The target is a DinB-like domain-containing protein from Paenibacillus.

Target sequence: MDTTITRNNDEIRRNFELTLERYLQELELMSDAQLSYKPSDIEWSVGQMYQHLIQSAMKMHLANVRLCISADEDSGKKKNQGKTETGEAVFAQTSFPPIRIRVPASPEYTPLQPDGRESIIQGFNEVSDEMRRMELLLEGTTQECTLAHPSFGGLNAEEWFALVEMHYRHHFLQLERLKMAWEERVQR

Starting minibinder: EEIEIDLSKMTKEEQKEFLAKHYPNFRGFQGKSPDAVFKSADDVSDEELEAGLKFIALFGLAQ

Computed backbone of the complex, before any changes:
């Protein structure tokens, strides 16, 4: 059963590039002090948030796109696990809910501050390049293999690909909060 | 309208219940059977809770 998923993936990639452009524009406007500013011991800096965006995309979302594609090619090991109720809702609205989950503080769970703005730019470029590579590879997939997302259930390659764009858009909320905290830091 | 859920103010039992309810597929994500799910808080080991909190912090939707 072939579909026109290539057009949808092209749209996702283009929207991701617009979102990434905005993050890069905001980076250009920030001093190094602003980039590393933590509003409190339990909150991230913009630099840490950017590291989180790069690492989640490269180490989880796009890695799972690649794993789904490989599984479709190698075997009849086809797993069409369904999405959870939460997963169905998120993909129906094509956005994450406005929920923030705080966990107990731990150095082991906190994204590292970046070495500098150039390491962030390089990381974002690597994500962008990987997004384009995965877009091309997705054209030939059957979308039958799924990999479990802890909350959303079984997601196929295109769904893992879409998460990158949705996740990047979700963090605009955090970016605006961090910019406001920077502006207000003198008043504290 | 952003909603905050603060697991640091929950007991371990409440955290396990939260993980089982909202992240039931965590076992499948960890590389166990793709269909492995948490069925209840009692099904979540302390080791799995620690791993689940780490996932939420590093890769969670609302950070």
């Amino acid at each position: 059963m072939d579909t026109t998923i290539t057009r949808n993936n092209d749209e996702i990639r283009r929207n991701f590039e617009l979102t990434l452009e905005r993050y890069l524009q905001e980076l250009e406007l920030m001093s190094d002090a602003q980039l590393s500013y933590k509003p409190s011991d339990i909150e991230w800096s913009v630099g840490q948030m950017y590291q989180h965006l790069i690492q989640s995309a490269m180490k989880m979302h796009l890695a799972n796109v690649r794993l789904c594609i490989s599984a479709d090619e190698d075997s009849g090991k086809k797993k069409n696990q369904g999405k959870t109720e939460t997963g169905e809702a998120v993909f129906a609205q094509t956005s994450f809910p406005p929920i923030r989950i705080r966990v107990p503080a731990s150095p082991e769970y906190t994204p590292l501050q970046p070495d500098g703005r150039e390491s962030i730019i390089q990381g974002f470029n690597e994500v962008s390049d990987e997004m384009r590579r995965m877009e091309l590879l997705l054209e030939g997939t059957t979308q039958e293999c799924t990999l479990a997302h802890p909350s959303f259930g079984g997601l196929n390659a295109e769904e893992w690909f879409a998460l990158v764009e949705m996740h990047y858009r979700h963090h605009f909320l955090q970016l605006e909060r961090l910019k406001m905290a920077w502006e207000e830091r003198v008043q504290r | 309208e952003e909603i905050e859920i603060d697991l640091s103010k929950m007991t371990k039992e409440e955290q396990k219940e939260f993980l089982a309810k909202h992240y039931p597929n965590f076992r499948g994500f960890q590389g166990k059977s793709p269909d492995a799910v948490f069925k209840s808080a009692d099904d979540v080991s302390d080791e799995e809770l620690e791993a689940g909190l780490k996932f939420i912090a590093l890769f969670g939707l609302a950070q």

None of these binders has been made or tested, so every structure and binding effect described here is a prediction.

## Mutant 1: N25H + L61I

Both mutations fall in binder loops. N25 rests against the target's P150 and shares a backbone hydrogen bond with it, while L61 touches target F96 and F152 and hydrogen-bonds through its backbone to H170. Predicted binding is essentially unchanged. H25 keeps the P150 contacts and adds target G153, whereas I61 retains only F96. Gains and losses may offset each other, and the starting design remains the current lead.

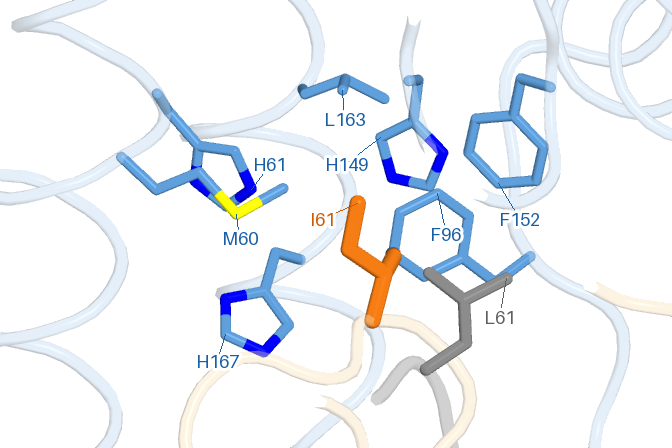
L61I near target F96, F152 and H167, with the old side chain gray, the new one orange and target residues blue, as in all the close-ups. In every panel, a dashed line is a polar contact in that particular model; the description keeps to bonds found in a majority of the models.

## Mutant 2: E1D + K54F

The binder's E1 only grazes target P98, and K54, in the binder's third helix, lies against target Y109. This mutant is predicted to bind worse and is dropped. D1 stays marginal, while F54 touches both target E108 and Y109. An aromatic ring may suit that acidic neighborhood less than lysine does, though neither mutation is tried alone.

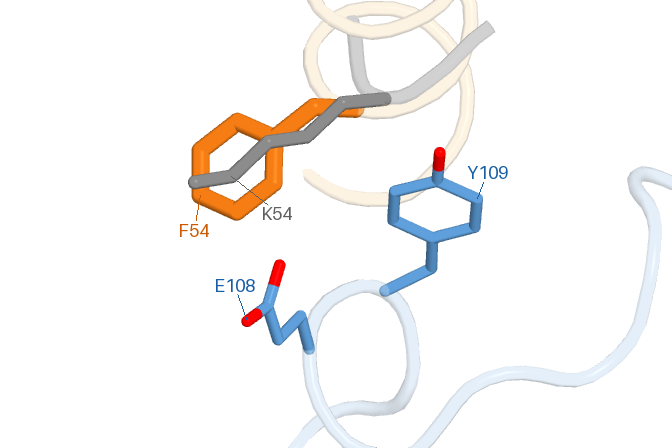
K54F beside target E108 and Y109.

## Mutant 3: L58K

L58, also in the third helix, leans on the target's Y109 and makes a backbone hydrogen bond to its H52. Predicted affinity decreases, so the current lead stands. K58 loses Y109 and only brushes H52. The likely cost is trading leucine's hydrophobic contact for a charge that finds no partner.

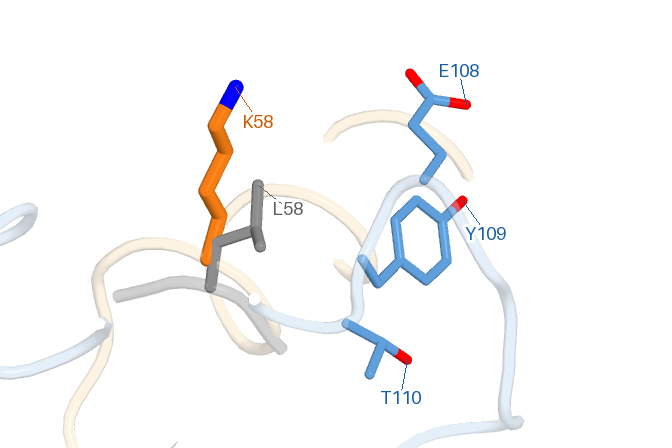
L58K with target E108, Y109 and T110.

## Mutant 4: F59V

The binder's F59 covers S56 and M60 on a target helix. Shrinking it to valine is computed to be unfavorable, and phenylalanine stays. V59 still reaches M60 but no longer S56, suggesting that it is too short to fill this site. Valine is also a poor helix former.

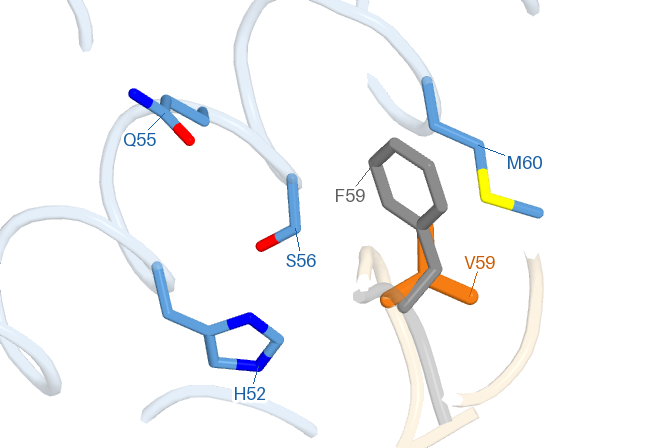
F59V near target H52, S56 and M60.

## Mutant 5: E2M + Q63I

Near one end of the binder, E2 touches target R100 and forms a salt bridge with R177. At the other, Q63 sits against target W44, with a backbone hydrogen bond to H171. The predicted effect is negative, and neither mutation is kept. M2 spreads over target P98, I99, R100 and L173 but cannot form the salt bridge. I63 leaves W44 and H171 for glancing contacts elsewhere. Either loss could be responsible.

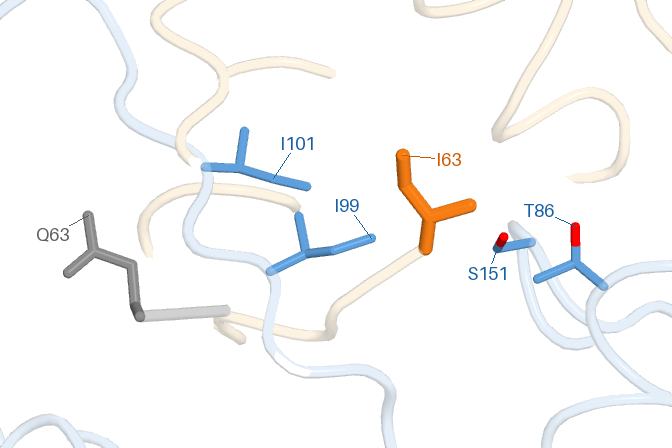
Q63I near target T86, I99, I101 and S151, with the old binder laid onto the new pose.

## Mutant 6: E2W + F55Q

The E2 salt bridge is again involved, now with F55, a third-helix residue that nestles against target M60 and P150. Predicted binding is weaker, leaving the current lead in place. W2 contacts the target's P98–R100 stretch, L173 and Q174, while Q55 has no lasting contact. Probably the added surface cannot replace a charge pair and a hydrophobic anchor, but their separate costs are unknown.

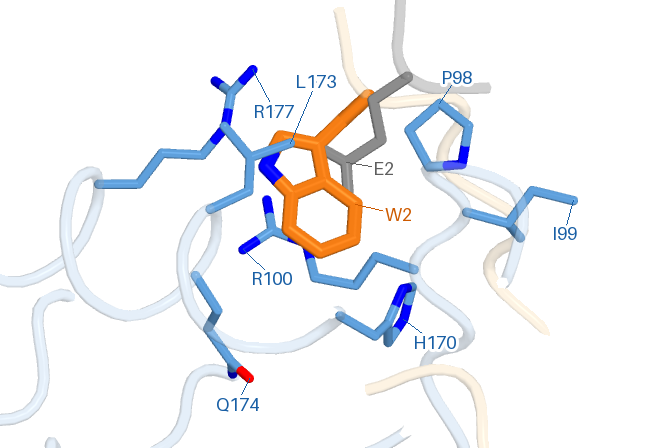
E2W among target P98, R100, L173 and R177.

## Mutant 7: I56V + L61I

I56, in the binder's third helix, meets target I101 and V103, and L61 touches target F96, F152 and H170. The pair is predicted to bind worse and is set aside. V56 keeps both partners with a smaller side chain, but I61 merely skims F152. Since L61I was tolerated in mutant 1, looser packing at position 56, or the combination, may be the cause.

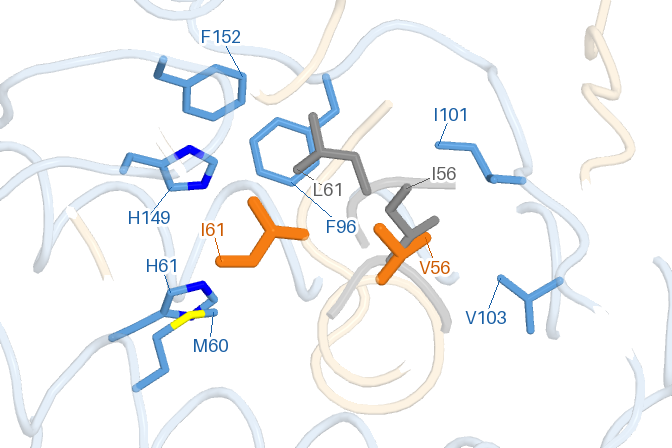
I56V and L61I with target F96, I101, V103 and F152.

## Mutant 8: E17A

E17 belongs to the binder's first helix and has no consistent contact with the target. Predicted affinity increases, and this mutant becomes the current lead. A17 does not touch the target either, but hydrogen bonds appear from binder E50 to target Y109 and from the binder's Q63 backbone to target Q174. The effect seems indirect, perhaps because alanine steadies the helix.

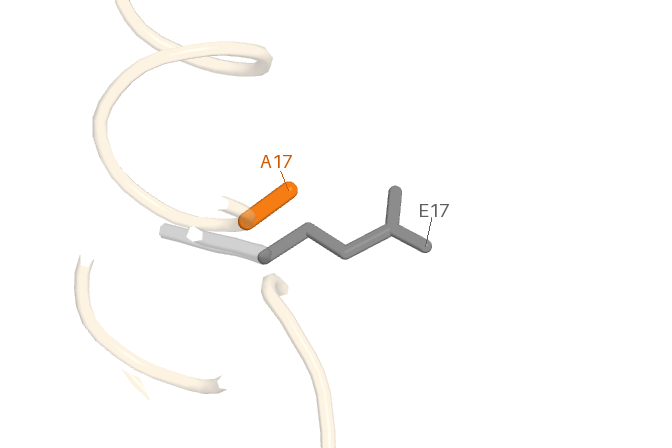
E17A, with no target residue close enough to be drawn.

## Mutant 9: L58K

L58K returns, this time with A17 present, replacing the leucine that contacts target Y109 and H52. Once more the predicted effect is negative, and the current lead is retained. The backbone hydrogen bond to H52 survives here, so losing Y109 is the more likely explanation.

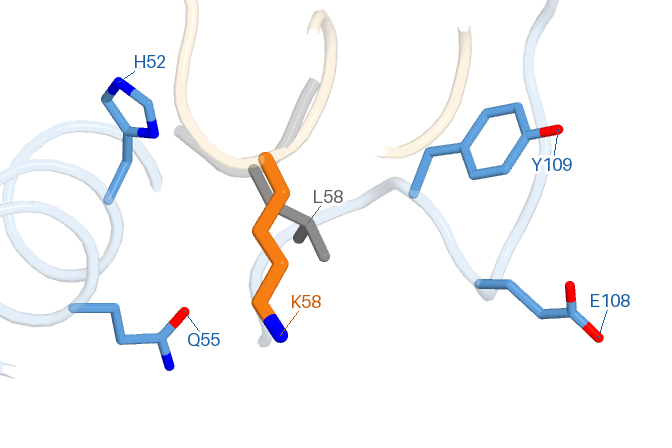
L58K near target H52, Q55, E108 and Y109.

## Mutant 10: L58K + G60D

L58, the neighbor of target Y109 and H52, is now changed together with G60, a loop residue whose backbone hydrogen-bonds to target H167. This combination is predicted to bind better and takes over as the current lead.

K58 still lacks Y109, but the backbones of binder A57 and D60 now also bond to target H52. D60 keeps H167, and binder L61 gains target I101. Comparison with mutant 9 credits G60D, which may hold the loop in a suitable shape. Whether it needs K58 is unknown.

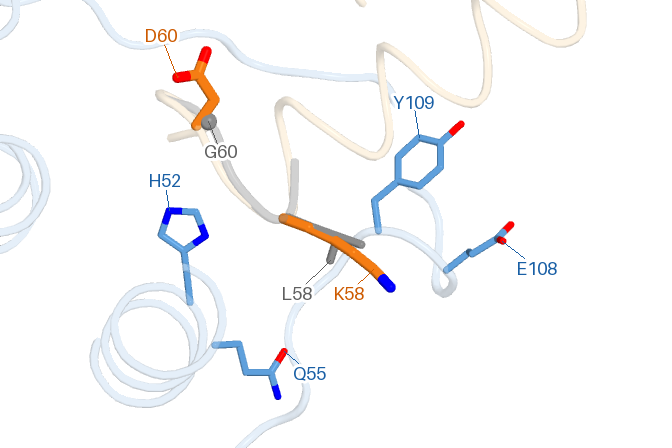
L58K and G60D with target H52, Q55, E108 and Y109.

## Mutant 11: F29Y

F29, in the binder's second helix, lies across target M60 and P150. Adding a hydroxyl leaves predicted affinity about the same, and it is not adopted. Y29 has the same partners, so the ring apparently does the work.

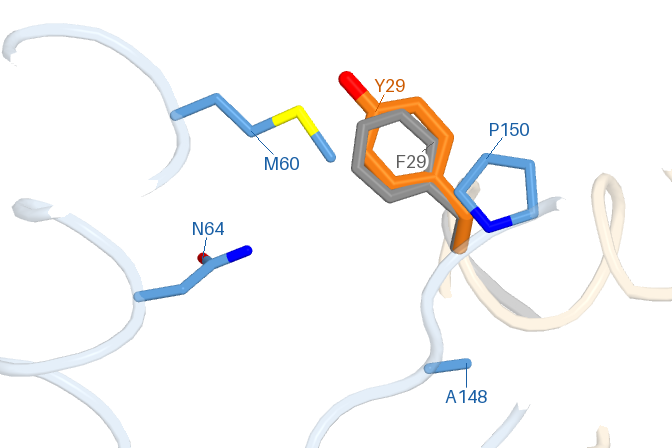
F29Y beside target M60, A148 and P150.

## Mutant 12: I3M

I3 sits in the binder's strand, making backbone hydrogen bonds with target P98 and R100. The predicted effect is neutral, and isoleucine stays. M3 preserves those bonds and adds a contact with target I99, which seems to count for little beside the backbone pairing.

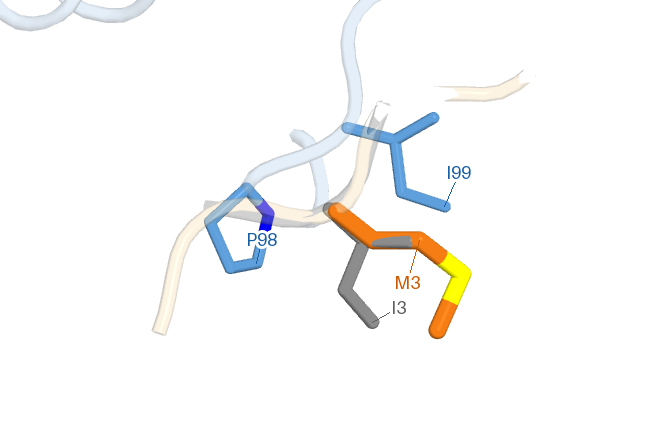
I3M next to target P98 and I99.

## Mutant 13: F55Y

The ring of binder F55 rests on target M60 and P150. With tyrosine, predicted binding is much the same, so the current lead holds. Y55 keeps both contacts and hydrogen-bonds to target H149. Meanwhile binder Y23 loses its packing against target S151, and binder L61 against I101, possibly canceling the gain.

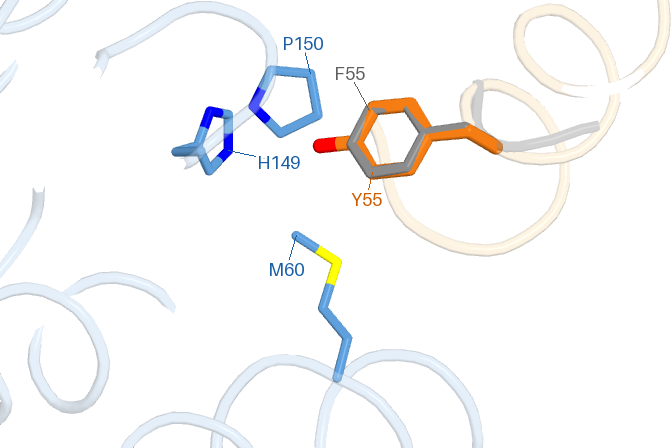
F55Y with target M60, H149 and P150.

## Mutant 14: I3E + L61I

Binder I3 pairs through its backbone with target P98 and R100. In the current lead, L61 touches target F96, I101 and H170 and shares a backbone hydrogen bond with I101. The double mutation is computed to be neutral and is not carried forward. E3 keeps the pairing, and I61 keeps leucine's contacts while adding target I99. Both sites appear to tolerate these side chains.

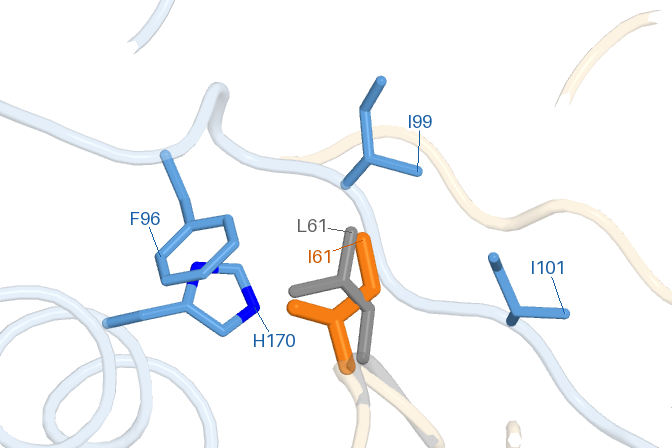
L61I among target F96, I99, I101 and H170.

## Mutant 15: I5L

Farther along the binder's strand, I5 contacts target I99 and forms backbone hydrogen bonds with R100 and R102. Predicted affinity hardly moves, and the current lead is unchanged. L5 additionally reaches target I101, while binder L7 loses target V103, plausibly an even exchange of hydrophobic contacts.

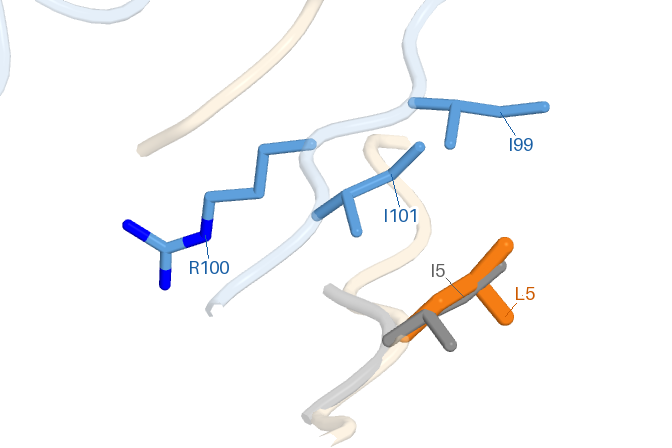
I5L alongside target I99, R100 and I101.

## Mutant 16: F29E + F59Y

Both binder phenylalanines touch target M60, with F29 also meeting P150 and F59 meeting S56. Replacing them is computed to be unfavorable, so both are retained. The new residues have the same partners, and contacts alone do not explain the result. A charged E29 against nonpolar surface is a plausible cost, though the hydroxyl of Y59 could also contribute.

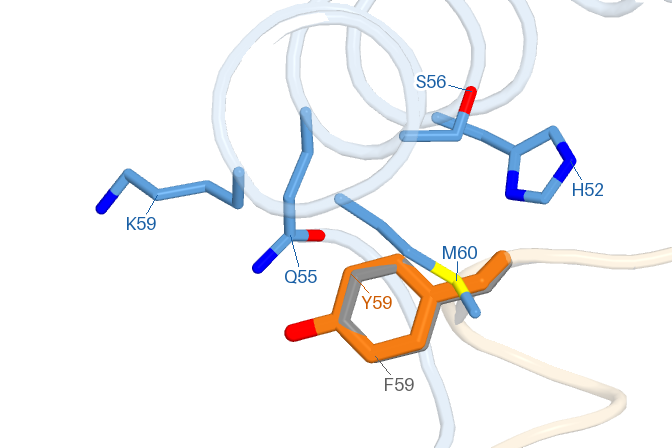
F59Y near target S56, K59 and M60.

## Mutant 17: I3K

Lysine replaces binder I3, whose backbone pairs with target P98 and R100. The mutant is predicted to bind about as well as the current lead, which stays. K3 makes the same bonds. With methionine, glutamate and lysine all tolerated, this position seems to contribute mainly its backbone.

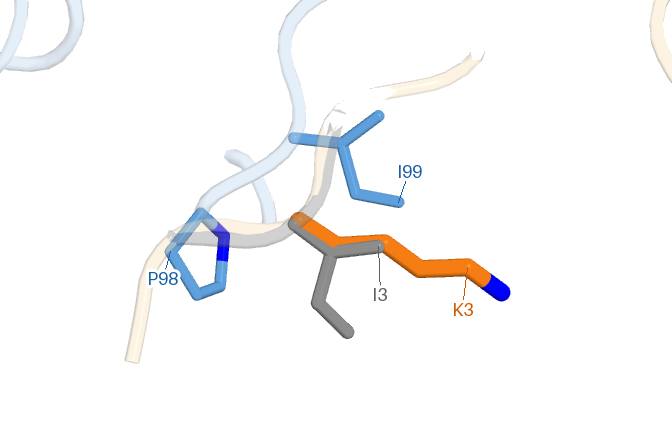
I3K beside target P98 and I99.

## Mutant 18: E13Q + F26L

E13, in the binder's first helix, makes no stable target contact, while F26, in the second, touches target P150. Predicted binding is stronger, making this the current lead. Q13 stays off the interface and L26 keeps P150. New contacts join binder Y23 to target I101, binder F29 to target A148, and binder L53 to target V103. The smaller leucine may let its neighbors settle closer, but the credit cannot be separated from E13Q.

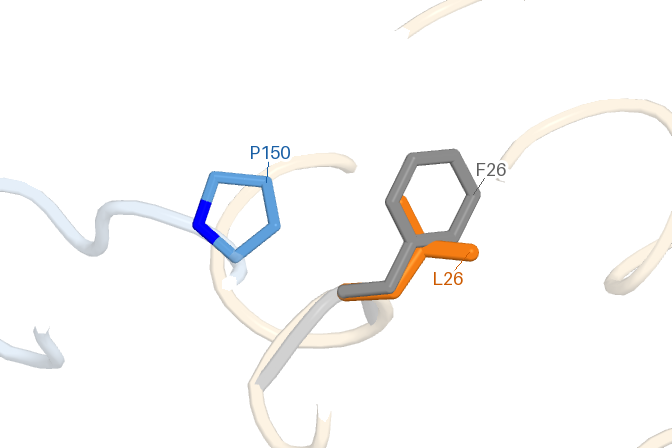
F26L against target P150.

## What the predictions favor

Mutant 18 is the best design overall, carrying E13Q + E17A + F26L + L58K + G60D. It is predicted to bind far better than the starting design, with a confidently modelled interface.

Final sequence: EEIEIDLSKMTKQEQKAFLAKHYPNLRGFQGKSPDAVFKSADDVSDEELEAGLKFIAKFDLAQ

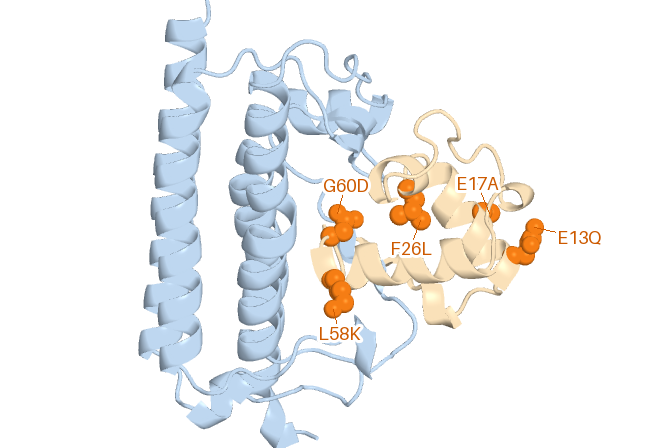
The final complex, with the target pale blue, the binder pale orange and side chains that differ from the start as orange spheres.

The predictions favor a binder strand, positions 3 to 7, that pairs with the target's P98–R102 backbone. Position 3 accepts varied side chains, while hydrophobic residues at 5, 7 and 56 cover target I99, I101 and V103. Around target M60 and P150, the favored binder residues are phenylalanine or tyrosine at 29 and 55, phenylalanine at 59 and, in the best design, leucine at 26.

Near target H52 and H167, the predictions favor backbone hydrogen bonds from binder positions 57, 58 and 60, with aspartate at 60, followed by leucine or isoleucine at 61. Away from the interface, they favor alanine at 17.

Avoid valine at binder position 59 and lysine at 58 without D60. Evidence from double mutants also argues, less firmly, against hydrophobic replacements for E2, K54 or Q63, shrinking I56, and putting glutamate at 29 or glutamine at 55.